The target is a hemoglobin from Betaproteobacteria, a member of the heme-binding globin family. The site is a surface of helices and loops where aromatic and aliphatic side chains lie among several arginines and a glutamate.

Target sequence: MCQHASPPTPAAEHHCACQQQAGPHPGKRVPAAPELILPEVPFPSLRVIEALGEHGLRQLVAQHHALLRQSAIGHLFAQDAAQFAQLVERVADFVVEACGGAAQYTPAHGHTCMRTRHFPFTIDEAAREVWLTLLWQALADCAAPAAVREEYWAWMEPFSLRMINRRTTKAQPARWGYAEMAARHA

The starting binder is a 65-residue, three-helix minibinder: SFEDFMMDLLFEMYTIFLVARSGLSPEQKAELERQIAELKRMLEEGRITREEFFRRVYEAIRSLQ

Predicted structure:
Amino acid sequence: MCQHASPPTPAAEHHCACQQQAGPHPGKRVPAAPELILPEVPFPSLRVIEALGEHGLRQLVAQHHALLRQSAIGHLFAQDAAQFAQLVERVADFVVEACGGAAQYTPAHGHTCMRTRHFPFTIDEAAREVWLTLLWQALADCAAPAAVREEYWAWMEPFSLRMINRRTTKAQPARWGYAEMAARHA
Amino acid sequence: SFEDFMMDLLFEMYTIFLVARSGLSPEQKAELERQIAELKRMLEEGRITREEFFRRVYEAIRSLQ
């Protein structure tokens, strides 16, 4: 590791083993990009699930992921239909619970021990934009009132910043309100 | 796998969700975050499971209320 030019900050106090050696890696990351600004995520009020129901929320999650699978970032998803369906179900379980529905996500996530992992794929600012564009399309096709669609967006738009694992620009990622995104697709 | 990435992301977001819905004051949330950081270390070391992690987060929230 380079002799400590990037000090140990976050990690809970170091352990570095790492030692050293520090140069990391590969790929097209923009060197020295500023840390992402991660605003608070405004979790939805009960009016979202009151309007959509558990079934409507699951349909929204499924439609969004169906669009994603056929998109420029579709290569992220498993080719196997059962694995893809399992992912969609787990995401929908979280969404339903976060909106105030049945607590199904908590039990399901106990299947895997967490450990530090290196993933062989990248999600950058452009991938997030695809993810959001297709969320907008799924919401536009949704039978919920505009206020409910806006509230869901207000939750998911800042949440999606946490998906970025590779910075490809020094600027903070663009932020869009629901109406602003709709105007981009009018 | 991307599924594994998404499950790790949802774990983090669910933790944020629990803090946000806790009803705790800002000072109490800061203490909860400290306890969560310790629980995350235990989880990474294999000393507890994800199920036990969330059980202890729920207990910490109730204790701070």

Its first helix makes nearly all the initial contacts. Every structure and binding outcome here is computed rather than measured. Each variant is made from, and compared with, the best design so far, called the parent sequence.

## Variant 1: F17L

Binder F17, in helix 1, rests against target F43 and A98. Against the parent sequence, the F17L variant wins on predicted affinity.

Leucine keeps both contacts, and others appear: binder Y14 reaches target A98, while binder E51 and F54 meet target P107 and Y105, respectively. A smaller hydrophobic side chain may let the binder settle more closely. F17L is carried forward.

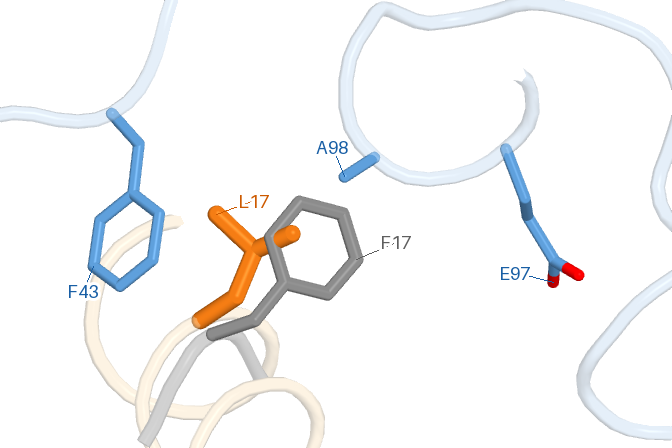
F17L beside target F43, E97 and A98, with the old side chain gray, the new one orange and target residues blue. Dashes in these pictures mark polar contacts in a single prediction; the discussion ignores those that don't recur across predictions.

## Variant 2: Y14L+I16H

In helix 1, Y14 touches target F94, E97, A98, Y105 and T106, hydrogen bonding to E97, and I16 touches target F43. The binder is changed by Y14L+I16H, and what follows is impaired predicted binding.

L14 retains only target F94, while H16 still meets target F43. Leaving target E97 without its hydrogen bond is a plausible cost, though the more polar histidine may also contribute.

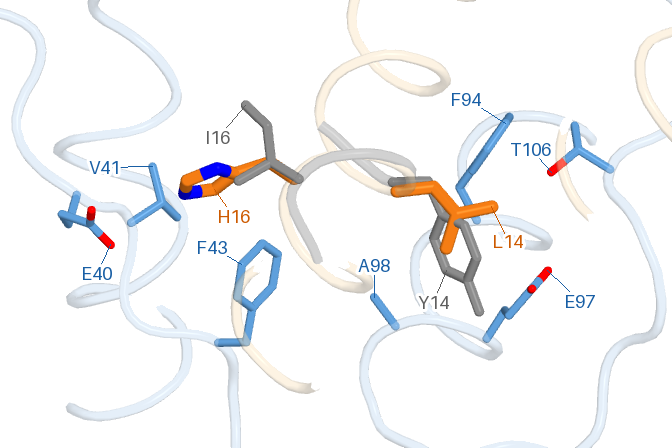
Y14L+I16H with target E40, V41, F43, F94, E97, A98 and T106.

## Variant 3: F2Q

Binder F2, at the start of helix 1, nestles among target L76, F77, L87, F121 and I123. My read on F2Q, from the prediction: probably a large loss in affinity.

Glutamine trades those contacts for a hydrogen bond to the backbone of target H75, and the binder shifts position. The phenyl ring appears to be a hydrophobic anchor that a polar amide cannot replace.

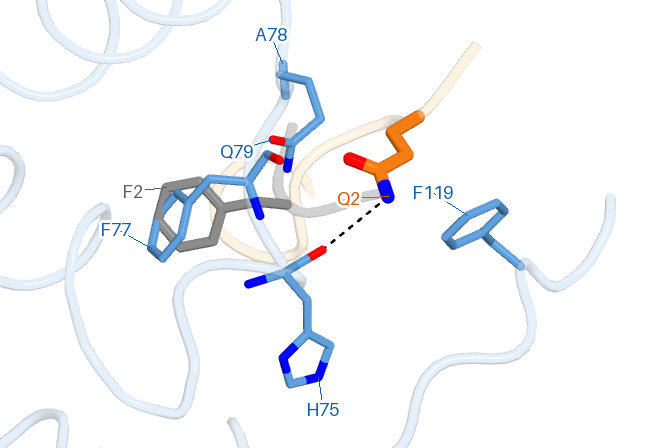
F2Q, with the old binder laid onto the new pose, near target H75, F77, A78, Q79 and F119.

## Variant 4: D8N+F11A

Helix 1 residues D8 and F11 both touch target M114. D8 also forms a salt bridge with target R117, and F11 has a backbone hydrogen bond with target Y105. Given D8N+F11A, the variant is expected to fall short of the parent sequence in binding.

Neutral N8 loses the salt bridge and only grazes target M114, while A11 keeps just the backbone bond. Lost charge pairing, lost packing or both could be responsible.

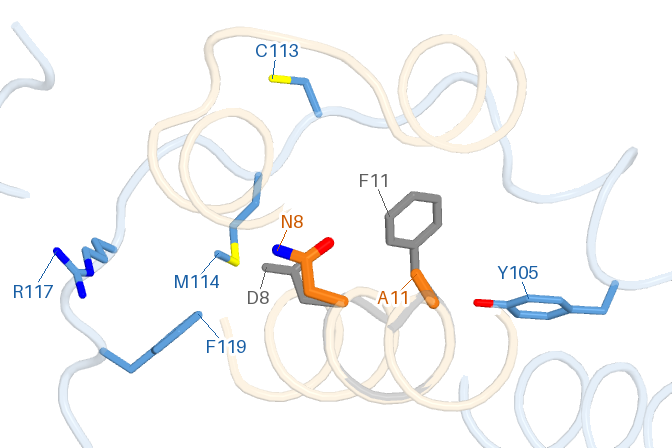
D8N+F11A with target Y105, C113, M114, R117 and F119.

## Variant 5: L9A+L17A

Along helix 1, L9 contacts target F159, R162 and M163, and L17 contacts target F43 and A98. The L9A+L17A variant is predicted to bind far less tightly than the parent sequence.

A9 scarcely reaches target F159, and A17 keeps only target F43. Methyl groups seem too short to cover these surfaces, although the cost cannot be divided between the two mutations.

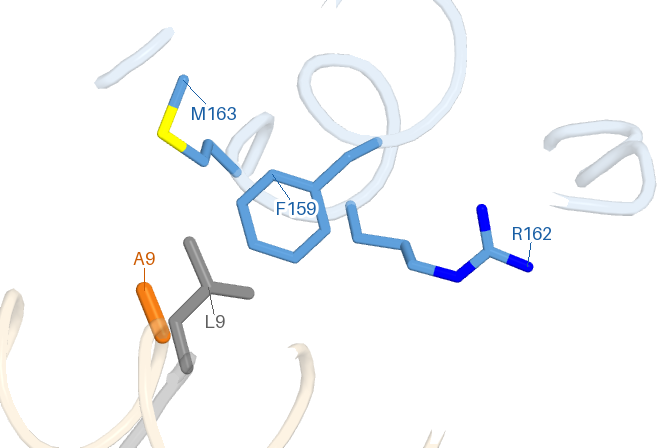
L9A with target F159, R162 and M163.

## Variant 6: F2W+D4I

Binder F2 occupies its hydrophobic pocket, and nearby D4 forms a salt bridge with target R117. Against the parent sequence, F2W+D4I loses heavily on predicted affinity.

Tryptophan keeps most of the pocket contacts, exchanging target L87 for M163, while I4 only brushes target R117 and F119. The larger ring may fit poorly, but the isoleucine could share the blame.

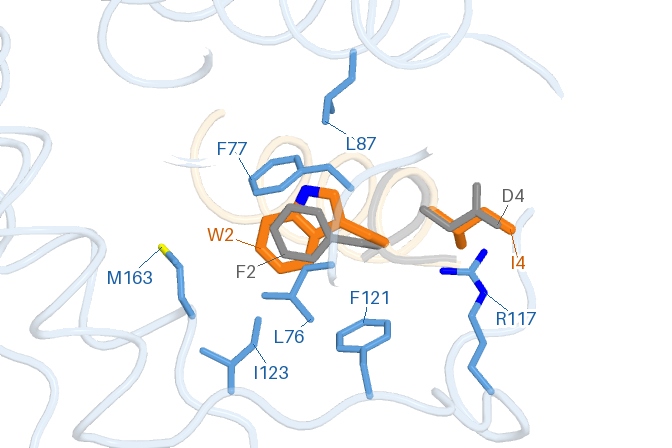
F2W+D4I with target L76, F77, L87, R117, F121, I123 and M163.

## Variant 7: F54N

Binder F54 reaches from helix 3 to target loop residues Y105 and T106. The mutation is F54N, and what follows is a severe impairment of modelled binding.

Asparagine touches target P107 instead. Helix 1 also loses contacts, including the backbone bond between binder F11 and target Y105. This suggests that the ring helps position the main binding helix.

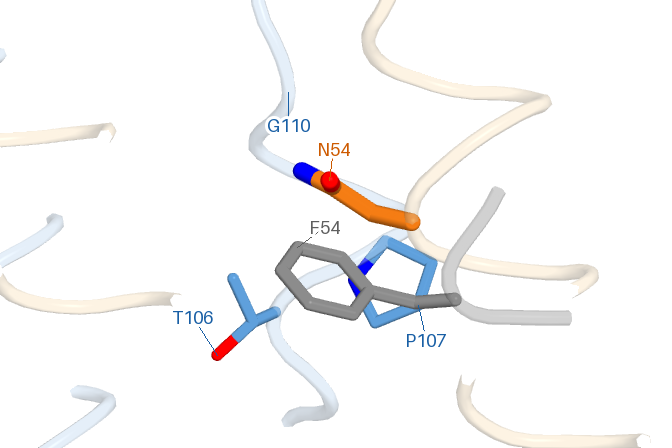
F54N, with the old binder laid onto the new pose, near target T106, P107 and G110.

## Variant 8: M13G+Y14K

Midway along helix 1, M13 touches target V41, F43, F94, F159 and R162, while Y14 packs broadly and hydrogen bonds to target E97. My read on M13G+Y14K: probably a gain in computed affinity.

K14 forms a salt bridge with target E97, G13 makes little contact, and binder I16 now reaches target R162. Binder F54 loses its contacts with target Y105 and T106. The charge pair may outweigh the lost packing, or removing methionine may ease crowding. Neither effect is isolated, and both mutations are carried forward.

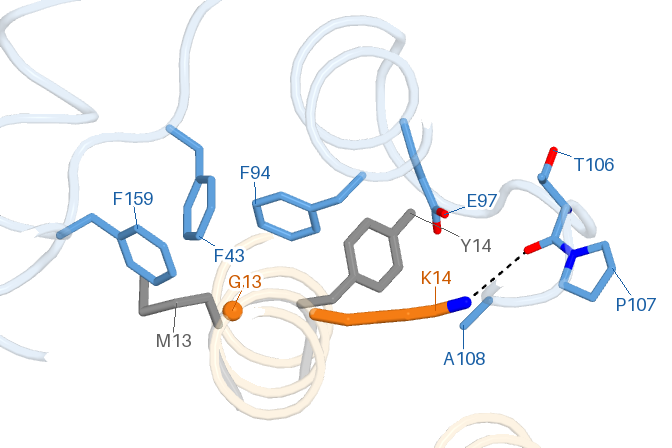
M13G+Y14K with target F43, F94, E97, T106, P107, A108 and F159.

## Variant 9: R21Y

Binder R21, late in helix 1, hydrogen bonds to the backbones of target P44 and A98. Given R21Y, the variant is expected to fall far short of the parent sequence in binding.

The variant cannot be placed reliably on the target, so its contacts are unknown. Arginine can donate hydrogen bonds to several carbonyls at once, an arrangement tyrosine probably cannot reproduce.

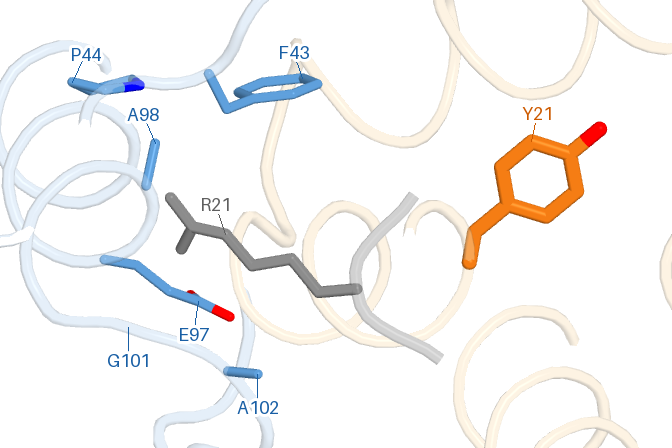
R21Y, laid onto the earlier design's pose, with target F43, P44, E97, A98, G101 and A102.

## Variant 10: D4T

In the current parent sequence, helix 1 residue D4 only skims target R117 and F119. The D4T variant is predicted to bind about as tightly as its parent.

Threonine sits against both residues with no evident benefit, suggesting that a charge here is dispensable in this background. The parent sequence keeps D4.

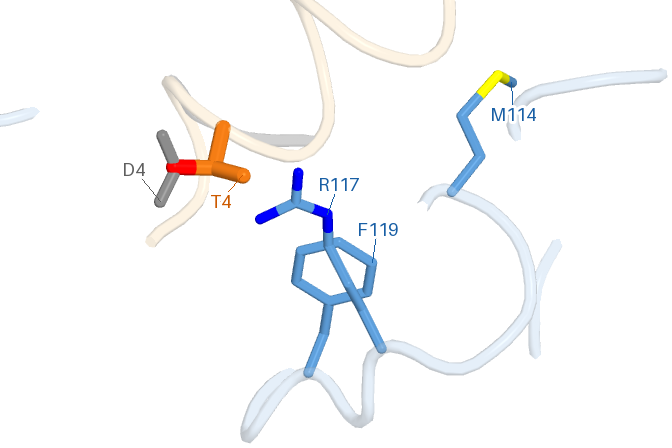
D4T with target M114, R117 and F119.

## Variant 11: F2I+T49L

Binder F2 fills the pocket around target F77, whereas T49, in a binder loop, has no stable target contact. Against the parent sequence, F2I+T49L loses on predicted affinity.

I2 reaches only target L76 and F121, and L49 picks up target H111. An underfilled pocket would fit the earlier results at position 2, though T49L is not tested separately.

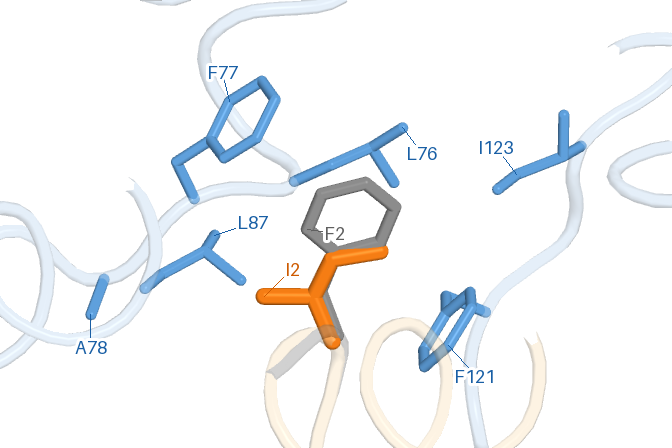
F2I with target L76, F77, A78, L87, F121 and I123.

## Variant 12: L10Y

Helix 1 residue L10 lies against target V91 and F94. The binder is changed by L10Y, and predicted binding is sharply impaired.

Tyrosine keeps both partners and adds target Y105 and F159, so the contacts alone do not explain the loss. Perhaps the rigid ring crowds the site, or its hydroxyl is costly to bury.

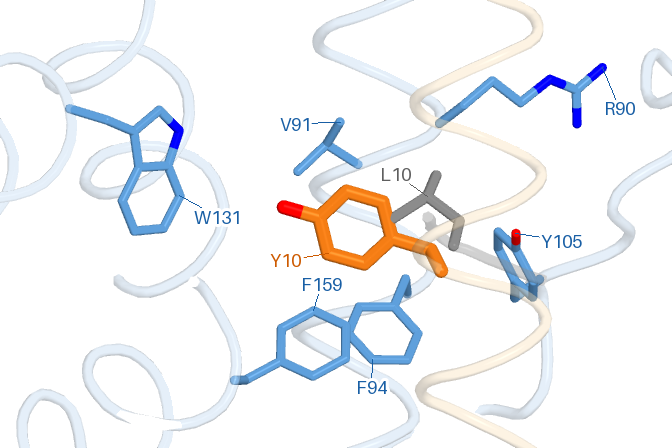
L10Y with target R90, V91, F94, Y105, W131 and F159.

## Variant 13: L10W

The same leucine, next to target V91 and F94, now becomes tryptophan. My read on L10W: probably a large loss in predicted affinity.

W10 touches target F94 and Y105 but leaves V91. With two aromatic replacements faring badly, the likeliest inference is that this space suits leucine's size and shape.

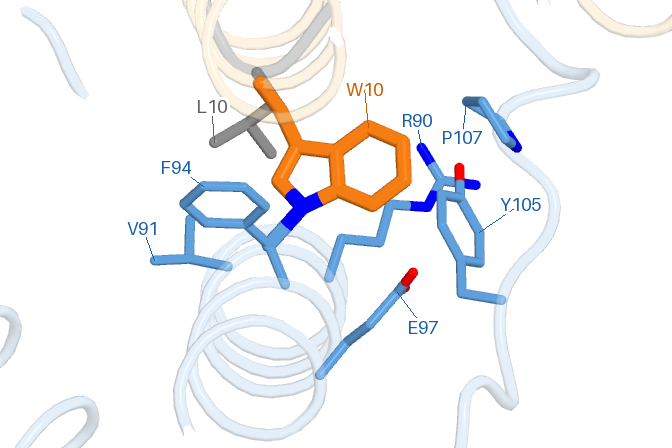
L10W with target R90, V91, F94, E97, Y105 and P107.

## Variant 14: D8Y+E12M

Helix 1 residues D8 and E12 form salt bridges with target R117 and R162, respectively. Given D8Y+E12M, binding is expected to fall far below that of the parent sequence.

Neither replacement holds a lasting contact, and the binder moves on the target. The acidic pair may help align the helix. Both variants that remove D8 fare worse, but each carries a second mutation.

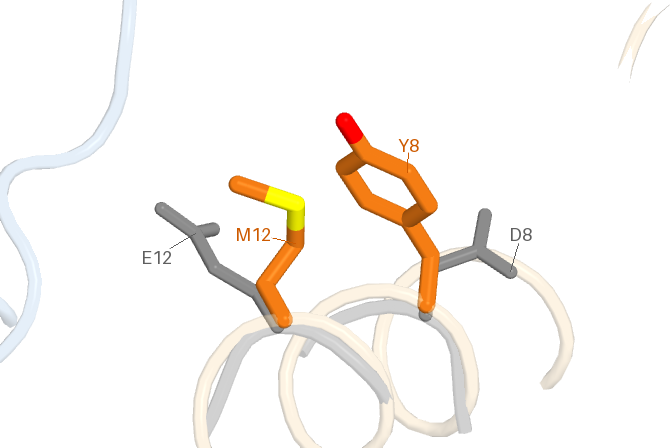
D8Y+E12M, with the old binder laid onto the new pose and no target residue close enough to draw.

## Variant 15: K14Y+L17Y

On helix 1, K14 pairs with target E97, and L17 touches target F43 and A98. The K14Y+L17Y variant is modelled as binding less tightly than the parent sequence.

Both tyrosines pack against the target and hydrogen bond to its E97, Y17 to the backbone. However, the salt bridge disappears, as does the bond from binder R21 to target A98. The lost charge may matter, and a ring at position 17 may be too bulky, as F17L suggests.

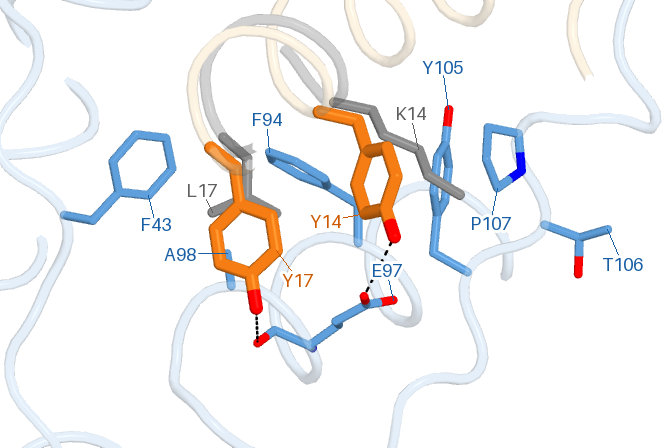
K14Y+L17Y with target F43, F94, E97, A98, Y105, T106 and P107.

## Variant 16: L17K+E45Y

Binder L17 covers target F43 and A98, while E45, in helix 2, makes no consistent target contact. Against the parent sequence, L17K+E45Y loses by a wide margin on predicted affinity.

K17 keeps both contacts and adds a hydrogen bond to the backbone of target E97, while Y45 stays unengaged. These contacts do not account for the drop. Partly burying a charge could be costly, or Y45 could affect the binder itself.

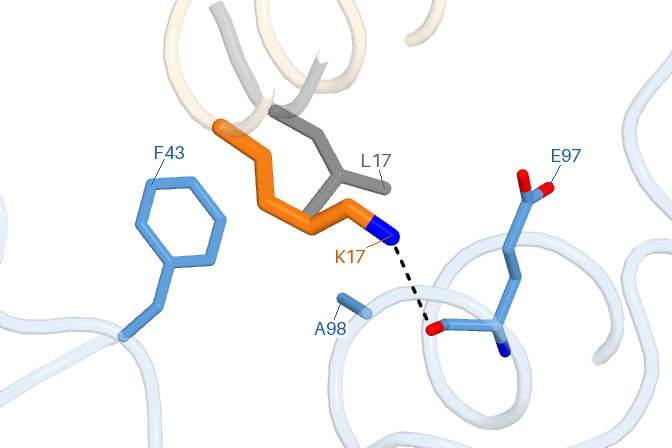
L17K with target F43, E97 and A98.

## Variant 17: M7E+I16L

In helix 1, M7 leans on target R90, and I16 touches target F43 and R162. The binder is changed by M7E+I16L, and what follows is enhanced predicted binding.

E7 forms a salt bridge with target R90, hydrogen bonds to target Y105 and touches target A108. L16 keeps its predecessor's partners and adds target F159. Better charge pairing and closer packing may both contribute, and both mutations are kept.

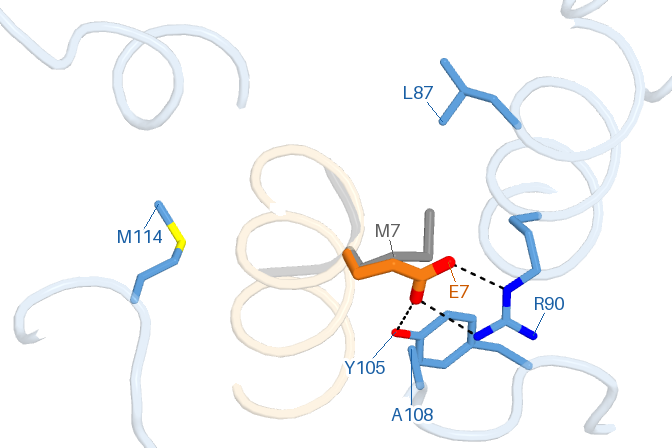
M7E with target L87, R90, Y105, A108 and M114.

## The final design and what the target wants

The best design is variant 17, which carries M7E+M13G+Y14K+I16L+F17L. It is predicted to bind far better than the starting design, and its interface is modelled with confidence.

Final sequence: SFEDFMEDLLFEGKTLLLVARSGLSPEQKAELERQIAELKRMLEEGRITREEFFRRVYEAIRSLQ

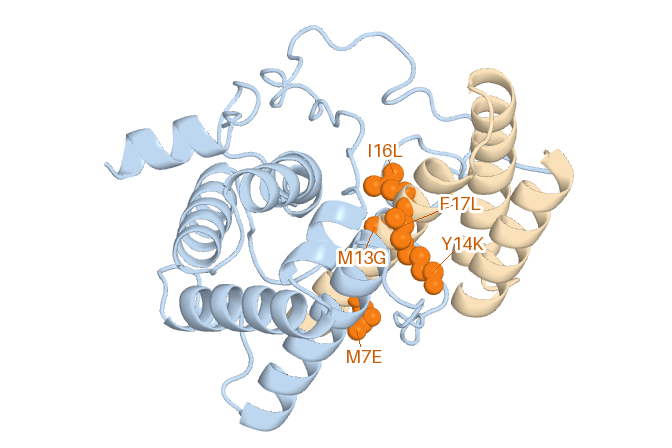
The whole final complex, with the target pale blue, the binder pale orange and side chains that differ from the start as orange spheres.

The predictions favor one long binding helix with carefully sized hydrophobic side chains. Phenylalanine suits binder position 2, in the pocket formed by target L76, F77, L87, F121 and I123. Leucine suits position 10, against target V91 and F94, and position 17, against target F43 and A98. Leucines at 9 and 16 cover target F159 and R162, though the evidence for them comes from paired mutations. Binder F5 and M6 add packing but are untested, and F54 appears to support the interface from helix 3.

Around this core, the predictions favor complementary charges: binder E7 with target R90, binder D8 with target R117, and binder K14 with target E97, although none is tested alone. They also favor arginine at position 21 for bonding to the target backbone. Position 4 accepts threonine, and position 13 can be glycine when accompanied by K14.

The predictions argue against glutamine at 2, large aromatics at 10, tyrosine at 21 and asparagine at 54. Less directly, they discourage resizing F2, trimming L9 and L17 to alanine, placing a charge at 17, or removing the acids at 8 and 12. Extra contacts alone do not ensure better predicted binding, since each side chain also has to match the space and polarity of the surface it faces.